# Side-chain replacements in a nanobody against a Bradyrhizobium DUF1488 protein

The starting design was a 115-residue nanobody (VHH) modelled against a DUF1488 domain-containing protein from Bradyrhizobium. Structures and binding changes alike were computational predictions, and none was checked by measurement. Numbering runs sequentially along each chain, not by an antibody scheme.

Target sequence: MALEQACFTSFEYDRMIVRFSMRDGAKVIPCAISTSAMDELEGAGRAASSEREAQFMRLRARVEARAAVKYMAGEFEGVPAGIILRSIDFRKPK

Starting nanobody sequence: EVQLVESGGGLVQTGDSLRLSCAASGSETEIDVMAWFRQAPGKQRELVARVKGDGSTHYADFAKVRFTISRDTAKQTVYLQMSSLRPEDTAVYYCAVLYDTYLYWGQGTQVTVSS

Folding the sequences together gives this model.
């Protein structure tokens, strides 16, 4: 994988995202995924806020694989620049 | 399925140059991104450089001055020209490509730089 796993960081209720990190060698890459993307990926409706960390852990391999693809493609967003995953990132093109 | 064949590694001395090559086969359309990573003994794998189909490039900080990535789109081949090699460049160098939303990896080629 182009990025190595690092840490779960937090669930941010006000922004409805989960933050996590990955590494490229020694370089820490900040990442986030929307809760709607995680819910859509699991297909079981909206997860409770208290379940967001557990939900992330269930999806982690798929989420991190997608983050690595965006990193490889140079698709950075935000300040500081990082990888942000949304529902569209998990839908098939066409 | 994309298959990657790496070549050009070897044993060289400090200050030498070396050119790595990686040919991709099995793609029906243009490969999105071609890249080089490296993994030194006891260290984590790290990006060296990548090049997109439009020719745009990105380099890790350690590679910006001494290494040049290029691709030959007709041959679907990526090159890494390494100059002024140092012992800390000793690593297994891996070719990687992004094609049709998947990442593919080569088996790696050893580069060893002696003092």
């Amino acid at each position: 994988m182009a990025l190595e796993q690092a840490c779960f960081t937090s669930f941010e209720y006000d922004r409805m995202i989960v933050r996590f990190s990955m590494r490229d060698g020694a370089k820490v890459i900040p990442c986030a995924i929307s809760t709607s993307a995680m819910d859509e990926l699991e297909g079981a409706g909206r997860a409770a806020s208290s379940e967001r960390e557990a939900q992330f852990m269930r999806l982690r391999a798929r989420v991190e694989a997608r983050a690595a693809v965006k990193y490889m493609a140079g698709e950075f967003e935000g300040v500081p620049a990082g990888i942000i995953l949304r529902s569209i990132d998990f839908r098939k093109p066409k | 399925e994309v298959q990657l064949v790496e070549s050009g590694g070897g044993l060289v001395q400090t200050g030498d140059s070396l050119r790595l090559s990686c040919a991709a086969s099995g793609s029906e359309t243009e490969i999105d991104v071609m890249a080089w990573f490296r993994q030194a003994p006891g260290k984590q794998r790290e990006l060296v450089a990548r090049v997109k189909g439009d020719g745009s490039t990105h380099y890790a900080d350690f590679a910006k001055v001494r290494f040049t990535i290029s691709r030959d789109t007709a041959k679907q081949t990526v090159y890494l020209q390494m100059s002024s090699l140092r012992p800390e460049d000793t690593a297994v160098y891996y070719c990687a490509v992004l094609y049709d939303t998947y990442l593919y990896w080569g088996q790696g080629t050893q580069v060893t730089v002696s003092s």

The nanobody lay against a target helix, using both its framework and its CDR loops. The binder's Val33, Ala35, Phe37, Leu98 and Leu103 gathered around the target's Met72, and its Lys52 hydrogen-bonded to the backbone of the target's Ala73. In the framework, Gln44, Arg45 and Leu47 made hydrogen bonds to the target's Arg23, Gly25 and Asp24 respectively, while Trp105 rested on the target's Met1 and Ala2.

Each variant made replacements in the running best, initially this design, and was compared with it.

Variant 1. Lys52Asn changed the CDR2 residue bonded to the target's Ala73, and Leu98Val changed a CDR3 residue lying against the target's Val69 and Met72. Predicted affinity fell sharply, and the starting design was kept. The variant had no reliable placement on the target. Both side chains were shorter and may have fallen short of their partners.

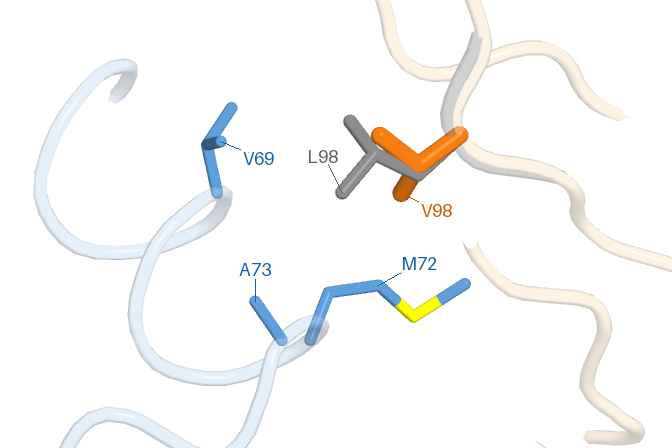
Leu98Val overlaid on the earlier design's pose near Val69, Met72 and Ala73, with the old side chain gray, the new one orange and target residues blue. These views use one predicted model apiece and draw its polar contacts as dashes; some don't hold up in repeat predictions, and the text doesn't count them.

Variant 2. Val33Tyr, in CDR1, replaced a small side chain against the target's Met72, while Lys52Tyr replaced the hydrogen-bond donor to its Ala73. The predicted effect was strongly negative, and the pair was dropped. No convincing complex emerged, perhaps because two aromatic rings crowded the end of the helix.

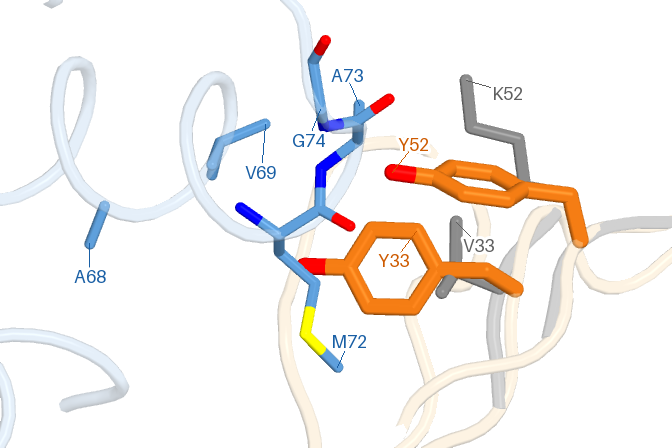
Val33Tyr and Lys52Tyr overlaid on the earlier pose, near the target's Ala68, Val69, Met72, Ala73 and Gly74.

Variant 3. Lys52Trp and Leu98Phe put rings where the binder had bonded to the target's Ala73 and covered its Val69 and Met72. Predicted affinity dropped steeply, leaving the running best unchanged. The binding arrangement became uncertain. Rigid rings may have fitted poorly in spaces occupied by aliphatic chains.

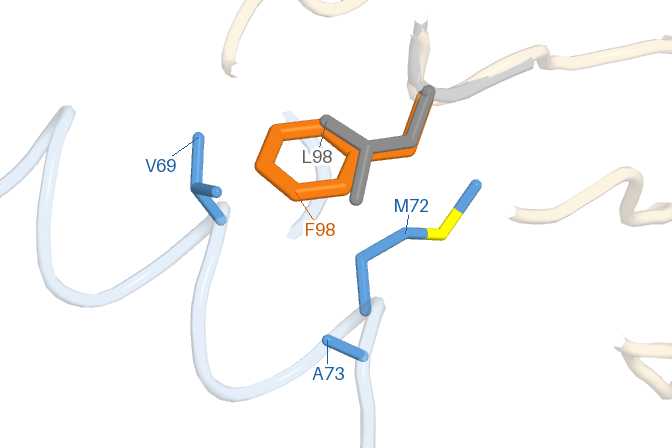
Leu98Phe superimposed on the earlier pose, beside the target's Val69, Met72 and Ala73.

Variant 4. Ala96Tyr enlarged a CDR3 residue that grazed the target's Met72, and Leu103Met altered one nestled against its Ala68, Val69 and Met72. The predicted effect was large and negative, so neither was kept. The nanobody could not be placed with confidence. Leucine to methionine is chemically mild, which made the bulky tyrosine the likelier suspect, though it was not tested alone.

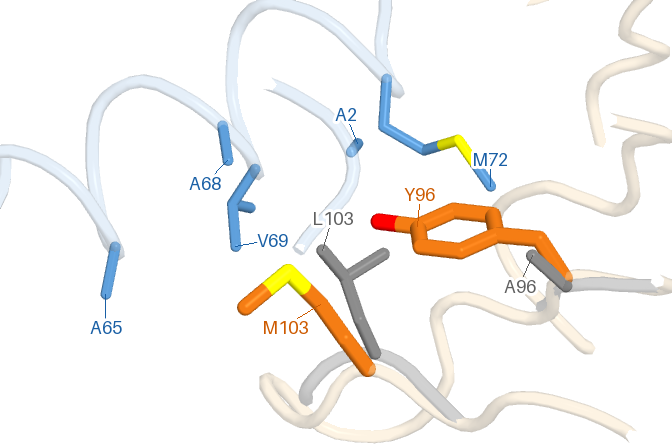
Leu103Met and Ala96Tyr overlaid on the earlier pose, with the target's Ala2, Ala65, Ala68, Val69 and Met72.

Variant 5. Arg50Val shortened a CDR2 residue that brushed the target from Tyr71 to Gly74 and at Phe76. Lys52Arg changed the donor to the target's Ala73 while keeping its charge. Predicted affinity fell far below that of the starting design, which stayed. No dependable pose was found. Arg50 may have mattered more than its light contacts suggested, or arginine may have been a poor geometric substitute for lysine.

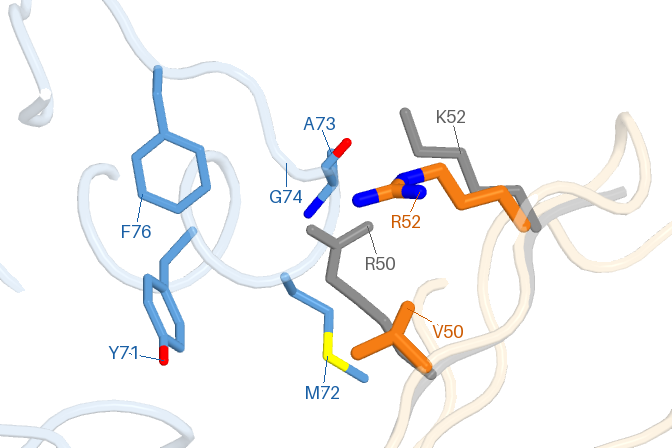
Arg50Val and Lys52Arg on the earlier design's pose, near the target's Tyr71 to Gly74 and Phe76.

Variant 6. His58Gln changed a CDR2 residue with no lasting target contact, and Leu103Glu put an acid where leucine had met the target's Ala68, Val69 and Met72. Predicted affinity rose, and this pair entered the running best. Glu103 lay against the target's Met1 and Ala2 and hydrogen-bonded to the Ala2 backbone, while Gln58 skimmed its Gly74 and Phe76. The binder's Gln44 gained contact with the target's Gly25, but Ala35 and Phe37 lost their packing on its Met72. A carboxylate can accept a bond from a backbone NH, so anchoring the target's N-terminus plausibly helped, although Gln58 may have contributed.

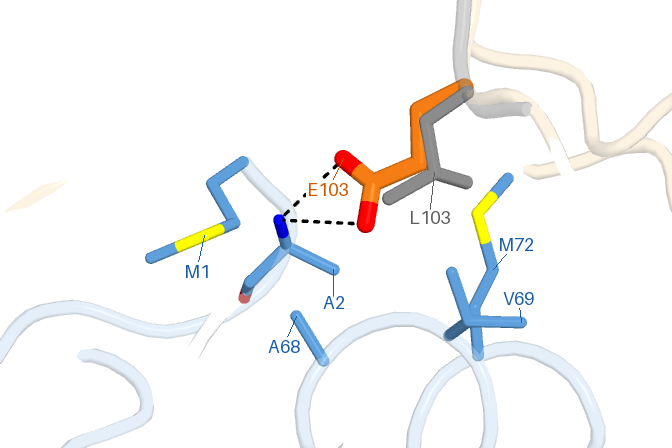
Leu103Glu with the target's Met1, Ala2, Ala68, Val69 and Met72.

Variant 7. Leu98Ile rearranged the side chain now covering the target's Val69, Met72 and Ala73, and Glu103His replaced the acid bonded to its Ala2. The predicted effect was heavily negative, and the running best stood. The model gave no trustworthy complex. Histidine lacks glutamate's negative charge and flexibility, so it may have failed to hold the target's N-terminus.

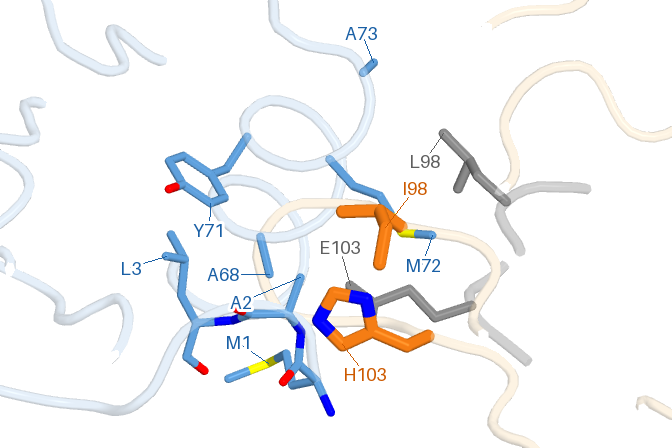
Glu103His and Leu98Ile overlaid on the earlier pose, near the target's Met1 to Leu3, Ala68 and Tyr71 to Ala73.

Variant 8. Gly53Lys added a side chain at a CDR2 position with no regular target contact, and Thr101Arg lengthened a CDR3 residue that only brushed the target's Val69. The predicted effect was positive, and both were carried forward. Arg101 packed against the target's Pro93, whereas Lys53 found no steady partner. Arginine's longer reach was a plausible explanation, but an indirect effect of Lys53 could not be excluded.

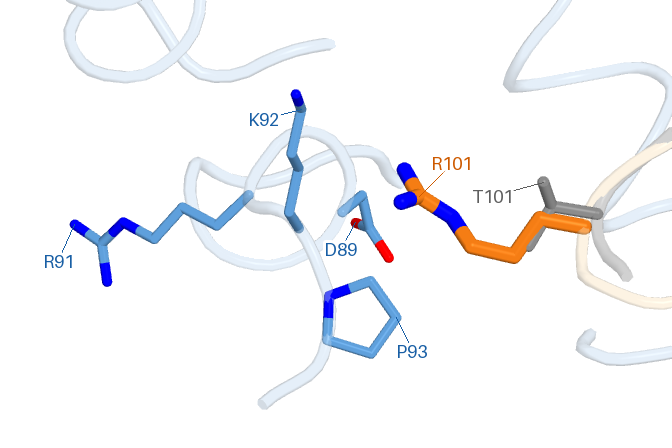
Thr101Arg beside the target's Asp89, Arg91, Lys92 and Pro93.

Variant 9. Leu98Ile, at the contact with the target's Val69, Met72 and Ala73, was paired with Arg101Leu, at the contact with its Pro93. Predicted affinity fell a long way, and variant 8 remained the running best. The pose was unreliable. Leucine offered neither arginine's length nor its polar tip, which may have cost the binder its reach to the target's C-terminal region.

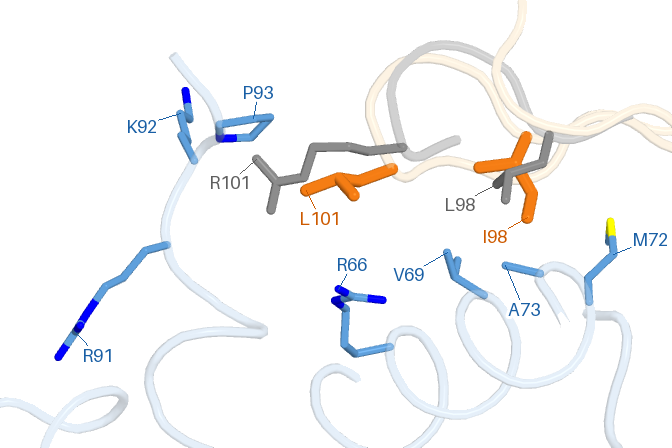
Leu98Ile and Arg101Leu with the target's Arg66, Val69, Met72, Ala73 and Arg91 to Pro93.

Variant 10. Val33Phe and Arg50His changed two residues in light contact with the target's Met72 and Ala73, with Arg50 also skimming its Gly74. A large fall in predicted affinity ruled the pair out. No well-defined complex formed in the model. As in variant 2, a ring at binder position 33 may have been too big, though losing Arg50 could also have explained the result.

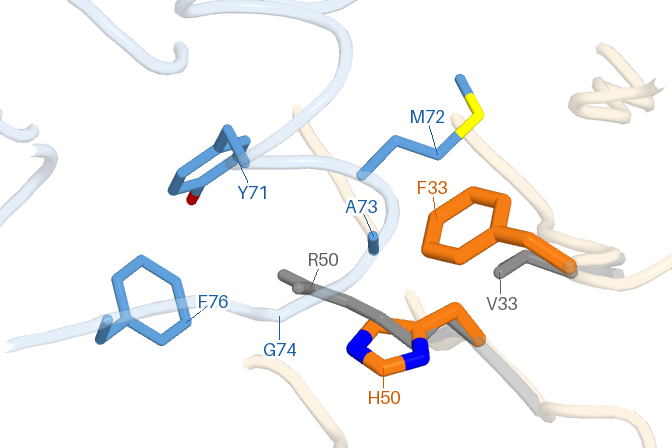
Val33Phe and Arg50His superimposed on the earlier pose, near the target's Tyr71 to Gly74 and Phe76.

Variant 11. Arg50Val and Lys52Met removed two positive charges, one grazing the target's Met72 to Gly74 and the other bonded to its Ala73. The predicted effect was severely negative, and neither was adopted. The nanobody's position was left in doubt. A helix's C-terminal end exposes backbone carbonyls that suit cationic hydrogen-bond donors, and these hydrophobic side chains probably left them unsatisfied.

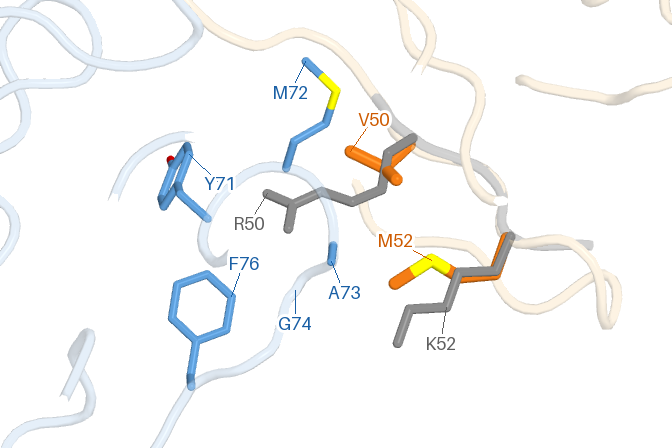
Arg50Val and Lys52Met overlaid on the earlier pose, with the target's Tyr71 to Gly74 and Phe76.

Variant 12. Arg50Asp reversed the charge beside the target's Met72 to Gly74, and Leu98Gln made the contact with its Val69, Met72 and Ala73 polar. Predicted affinity plunged, so the running best was retained. No credible pose remained. An acid facing carbonyl oxygens and an amide on a hydrophobic patch were both plausible liabilities.

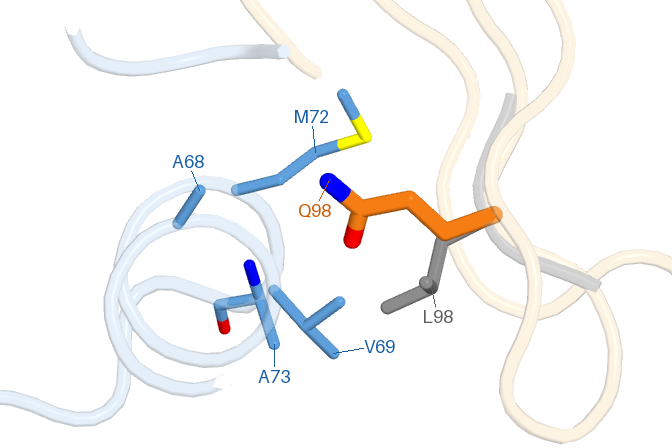
Leu98Gln on the earlier design's pose, near the target's Ala68, Val69, Met72 and Ala73.

Variant 13. Arg50Gln put a neutral amide at the light contact with the target's Met72 to Gly74, while Leu98Val trimmed the side chain on its Val69, Met72 and Ala73. The predicted effect was strongly negative, and the variant was set aside. Its placement was uncertain. Valine had also featured in variant 1, suggesting it might be too small here, but both times it came with another replacement.

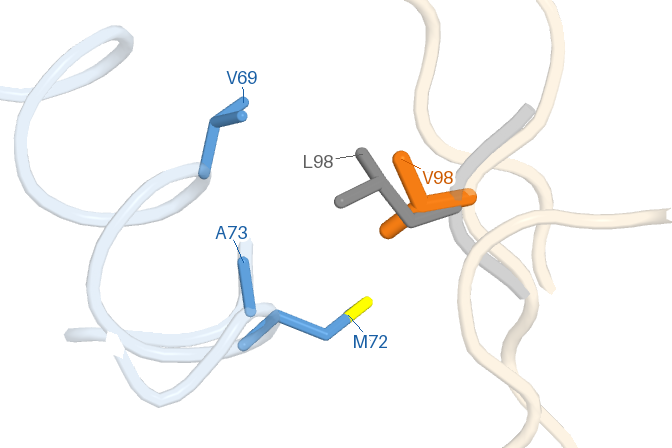
Leu98Val overlaid on the earlier pose, against the target's Val69, Met72 and Ala73.

Variant 14. Gln58Ile changed a residue at the edge of the target's Gly74 and Phe76, and Leu98Phe enlarged the one on its Val69, Met72 and Ala73. Predicted affinity fell markedly, and variant 8 held its place. The complex could not be modelled confidently. Together with variant 3, this suggested a poor fit for phenylalanine, without clearing Ile58.

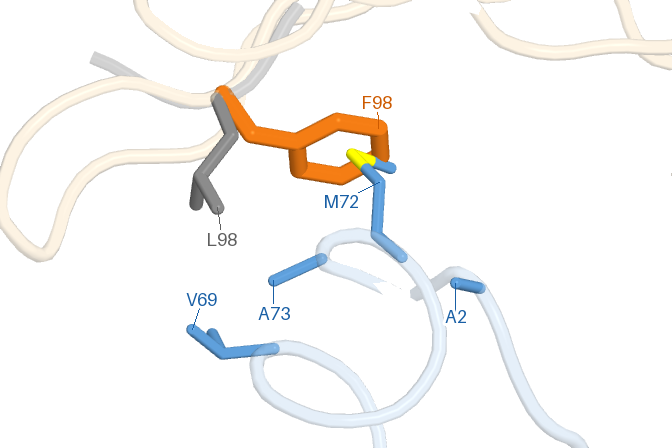
Leu98Phe superimposed on the earlier pose, with the target's Ala2, Val69, Met72 and Ala73.

Variant 15. Arg50Leu replaced the charge near the target's Met72 to Gly74. Glu103Ser shortened a residue that lay against the target's Met1 and Met72 and bonded to its Ala2. The predicted effect was large and negative, and both were discarded. No clear binding arrangement emerged. Leucine's side chain cannot hydrogen-bond, and serine was probably too short to reach the target's N-terminus.

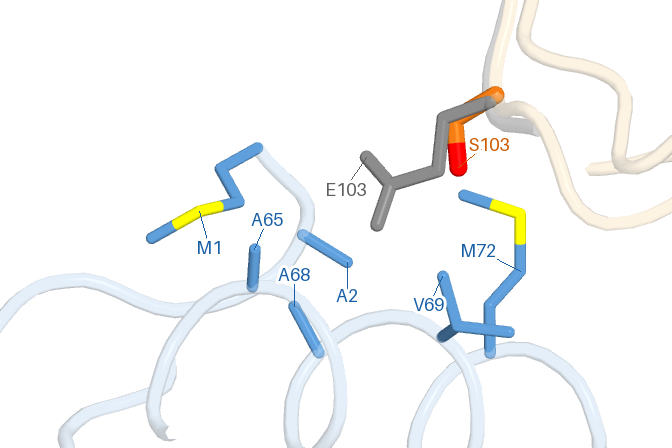
Glu103Ser overlaid on the earlier pose, near the target's Met1, Ala2, Ala65, Ala68, Val69 and Met72.

Variant 16. Ile31Phe in CDR1 and Tyr102Glu in CDR3 changed two residues with no persistent target contact. Predicted affinity rose, making this the running best. Neither new residue engaged the target steadily, but the binder's Arg101 gained packing on the target's Arg66 and hydrogen bonds to the backbone of its Asp89 and Arg91. The replacements may have repositioned CDR3, although the contacts did not show how or which was responsible.

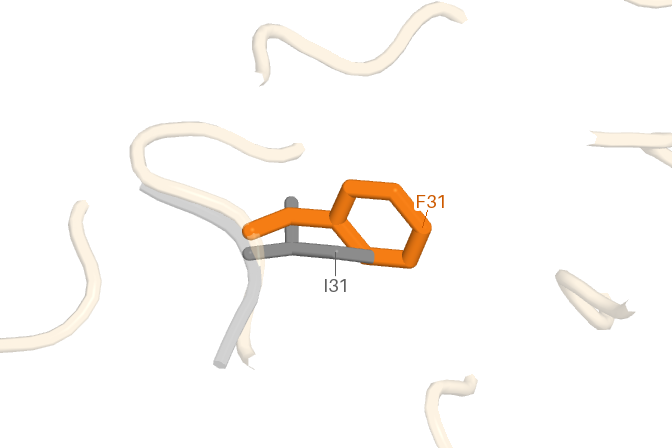
Ile31Phe, with no target residue near enough to be drawn.

Variant 17. Leu98Pro changed the residue on the target's Val69, Met72 and Ala73. Glu103Trp changed the one lying against its Met1, Val69 and Met72 and bonded to its Ala2. Predicted affinity dropped drastically, and variant 16 was kept. The model offered no secure pose. Proline may have distorted CDR3, and tryptophan added bulk while removing the hydrogen-bond acceptor.

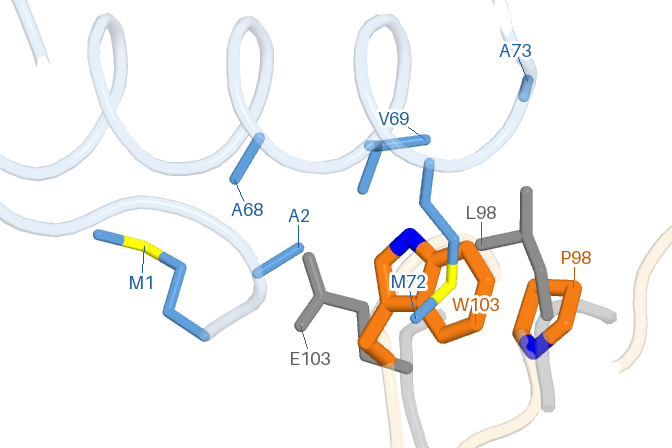
Glu103Trp and Leu98Pro overlaid on the earlier pose, with the target's Met1, Ala2, Ala68, Val69, Met72 and Ala73.

Variant 18. Val97Thr added a hydroxyl to a CDR3 residue that grazed the target's Met72, and Leu98Ile reshaped the contact with its Val69, Met72 and Ala73. The predicted effect was positive, and both joined the running best. Each kept its predecessor's contacts. The binder's Leu47, Arg50 and Ala96 gained packing on the target's Tyr71, Gly74 and Met72 respectively, while its Arg45 and Lys52 lost hydrogen bonds to the target's Met1 and Ala73 backbones. A subtle reseating probably tightened the fit. Isoleucine had appeared in variants 7 and 9, so those predicted losses may have come from removing Glu103 and Arg101, or isoleucine may have needed its new surroundings.

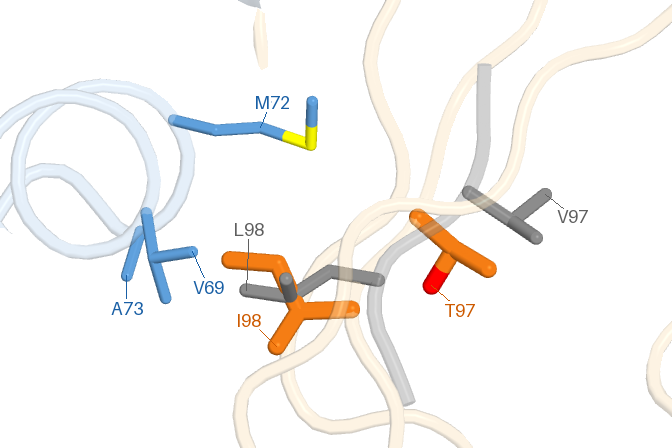
Leu98Ile and Val97Thr beside the target's Val69, Met72 and Ala73.

Variant 18 was the best design overall, with a confidently modelled interface and predicted affinity far above the start. It carried Ile31Phe, Gly53Lys, His58Gln, Val97Thr, Leu98Ile, Thr101Arg, Tyr102Glu and Leu103Glu.

Final nanobody sequence: EVQLVESGGGLVQTGDSLRLSCAASGSETEFDVMAWFRQAPGKQRELVARVKKDGSTQYADFAKVRFTISRDTAKQTVYLQMSSLRPEDTAVYYCATIYDREEYWGQGTQVTVSS

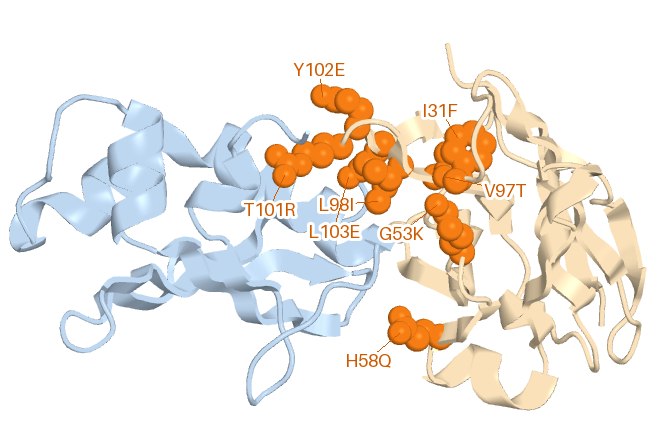
The whole final complex, with the target pale blue, the binder pale orange and side chains that differ from the start as orange spheres.

For this target, the predictions favor a close hydrophobic fit around its Met72, bordered by hydrogen bonds to its backbone. The binder's Val33, Phe37, Ala96, Ile98 and Trp105 supplied that fit. Small side chains were favored at binder positions 33 and 96, and leucine or isoleucine at 98.

At the border, the predictions favor long, charged side chains. The binder's Arg50 ended up bonded to the backbone of the target's Tyr71 and Met72, and Lys52 to that of its Gly74. Glu103 held the target's Ala2 backbone while lying against its Met1, Val69 and Met72. Arg101 bonded to the backbone of the target's Ile88, Asp89 and Arg91, despite the like charge of the target's nearby Arg66. The framework completed the interface, with Gln44, Arg45 and Leu47 bonded to the target's Glu4, Gly25 and Asp24.

The predictions argue against rings at binder positions 33, 96 and 98, against valine, glutamine or proline at 98, and against giving up Arg50, Lys52, Arg101 or Glu103. Because all replacements came in pairs, these are patterns across variants rather than isolated effects of single residues.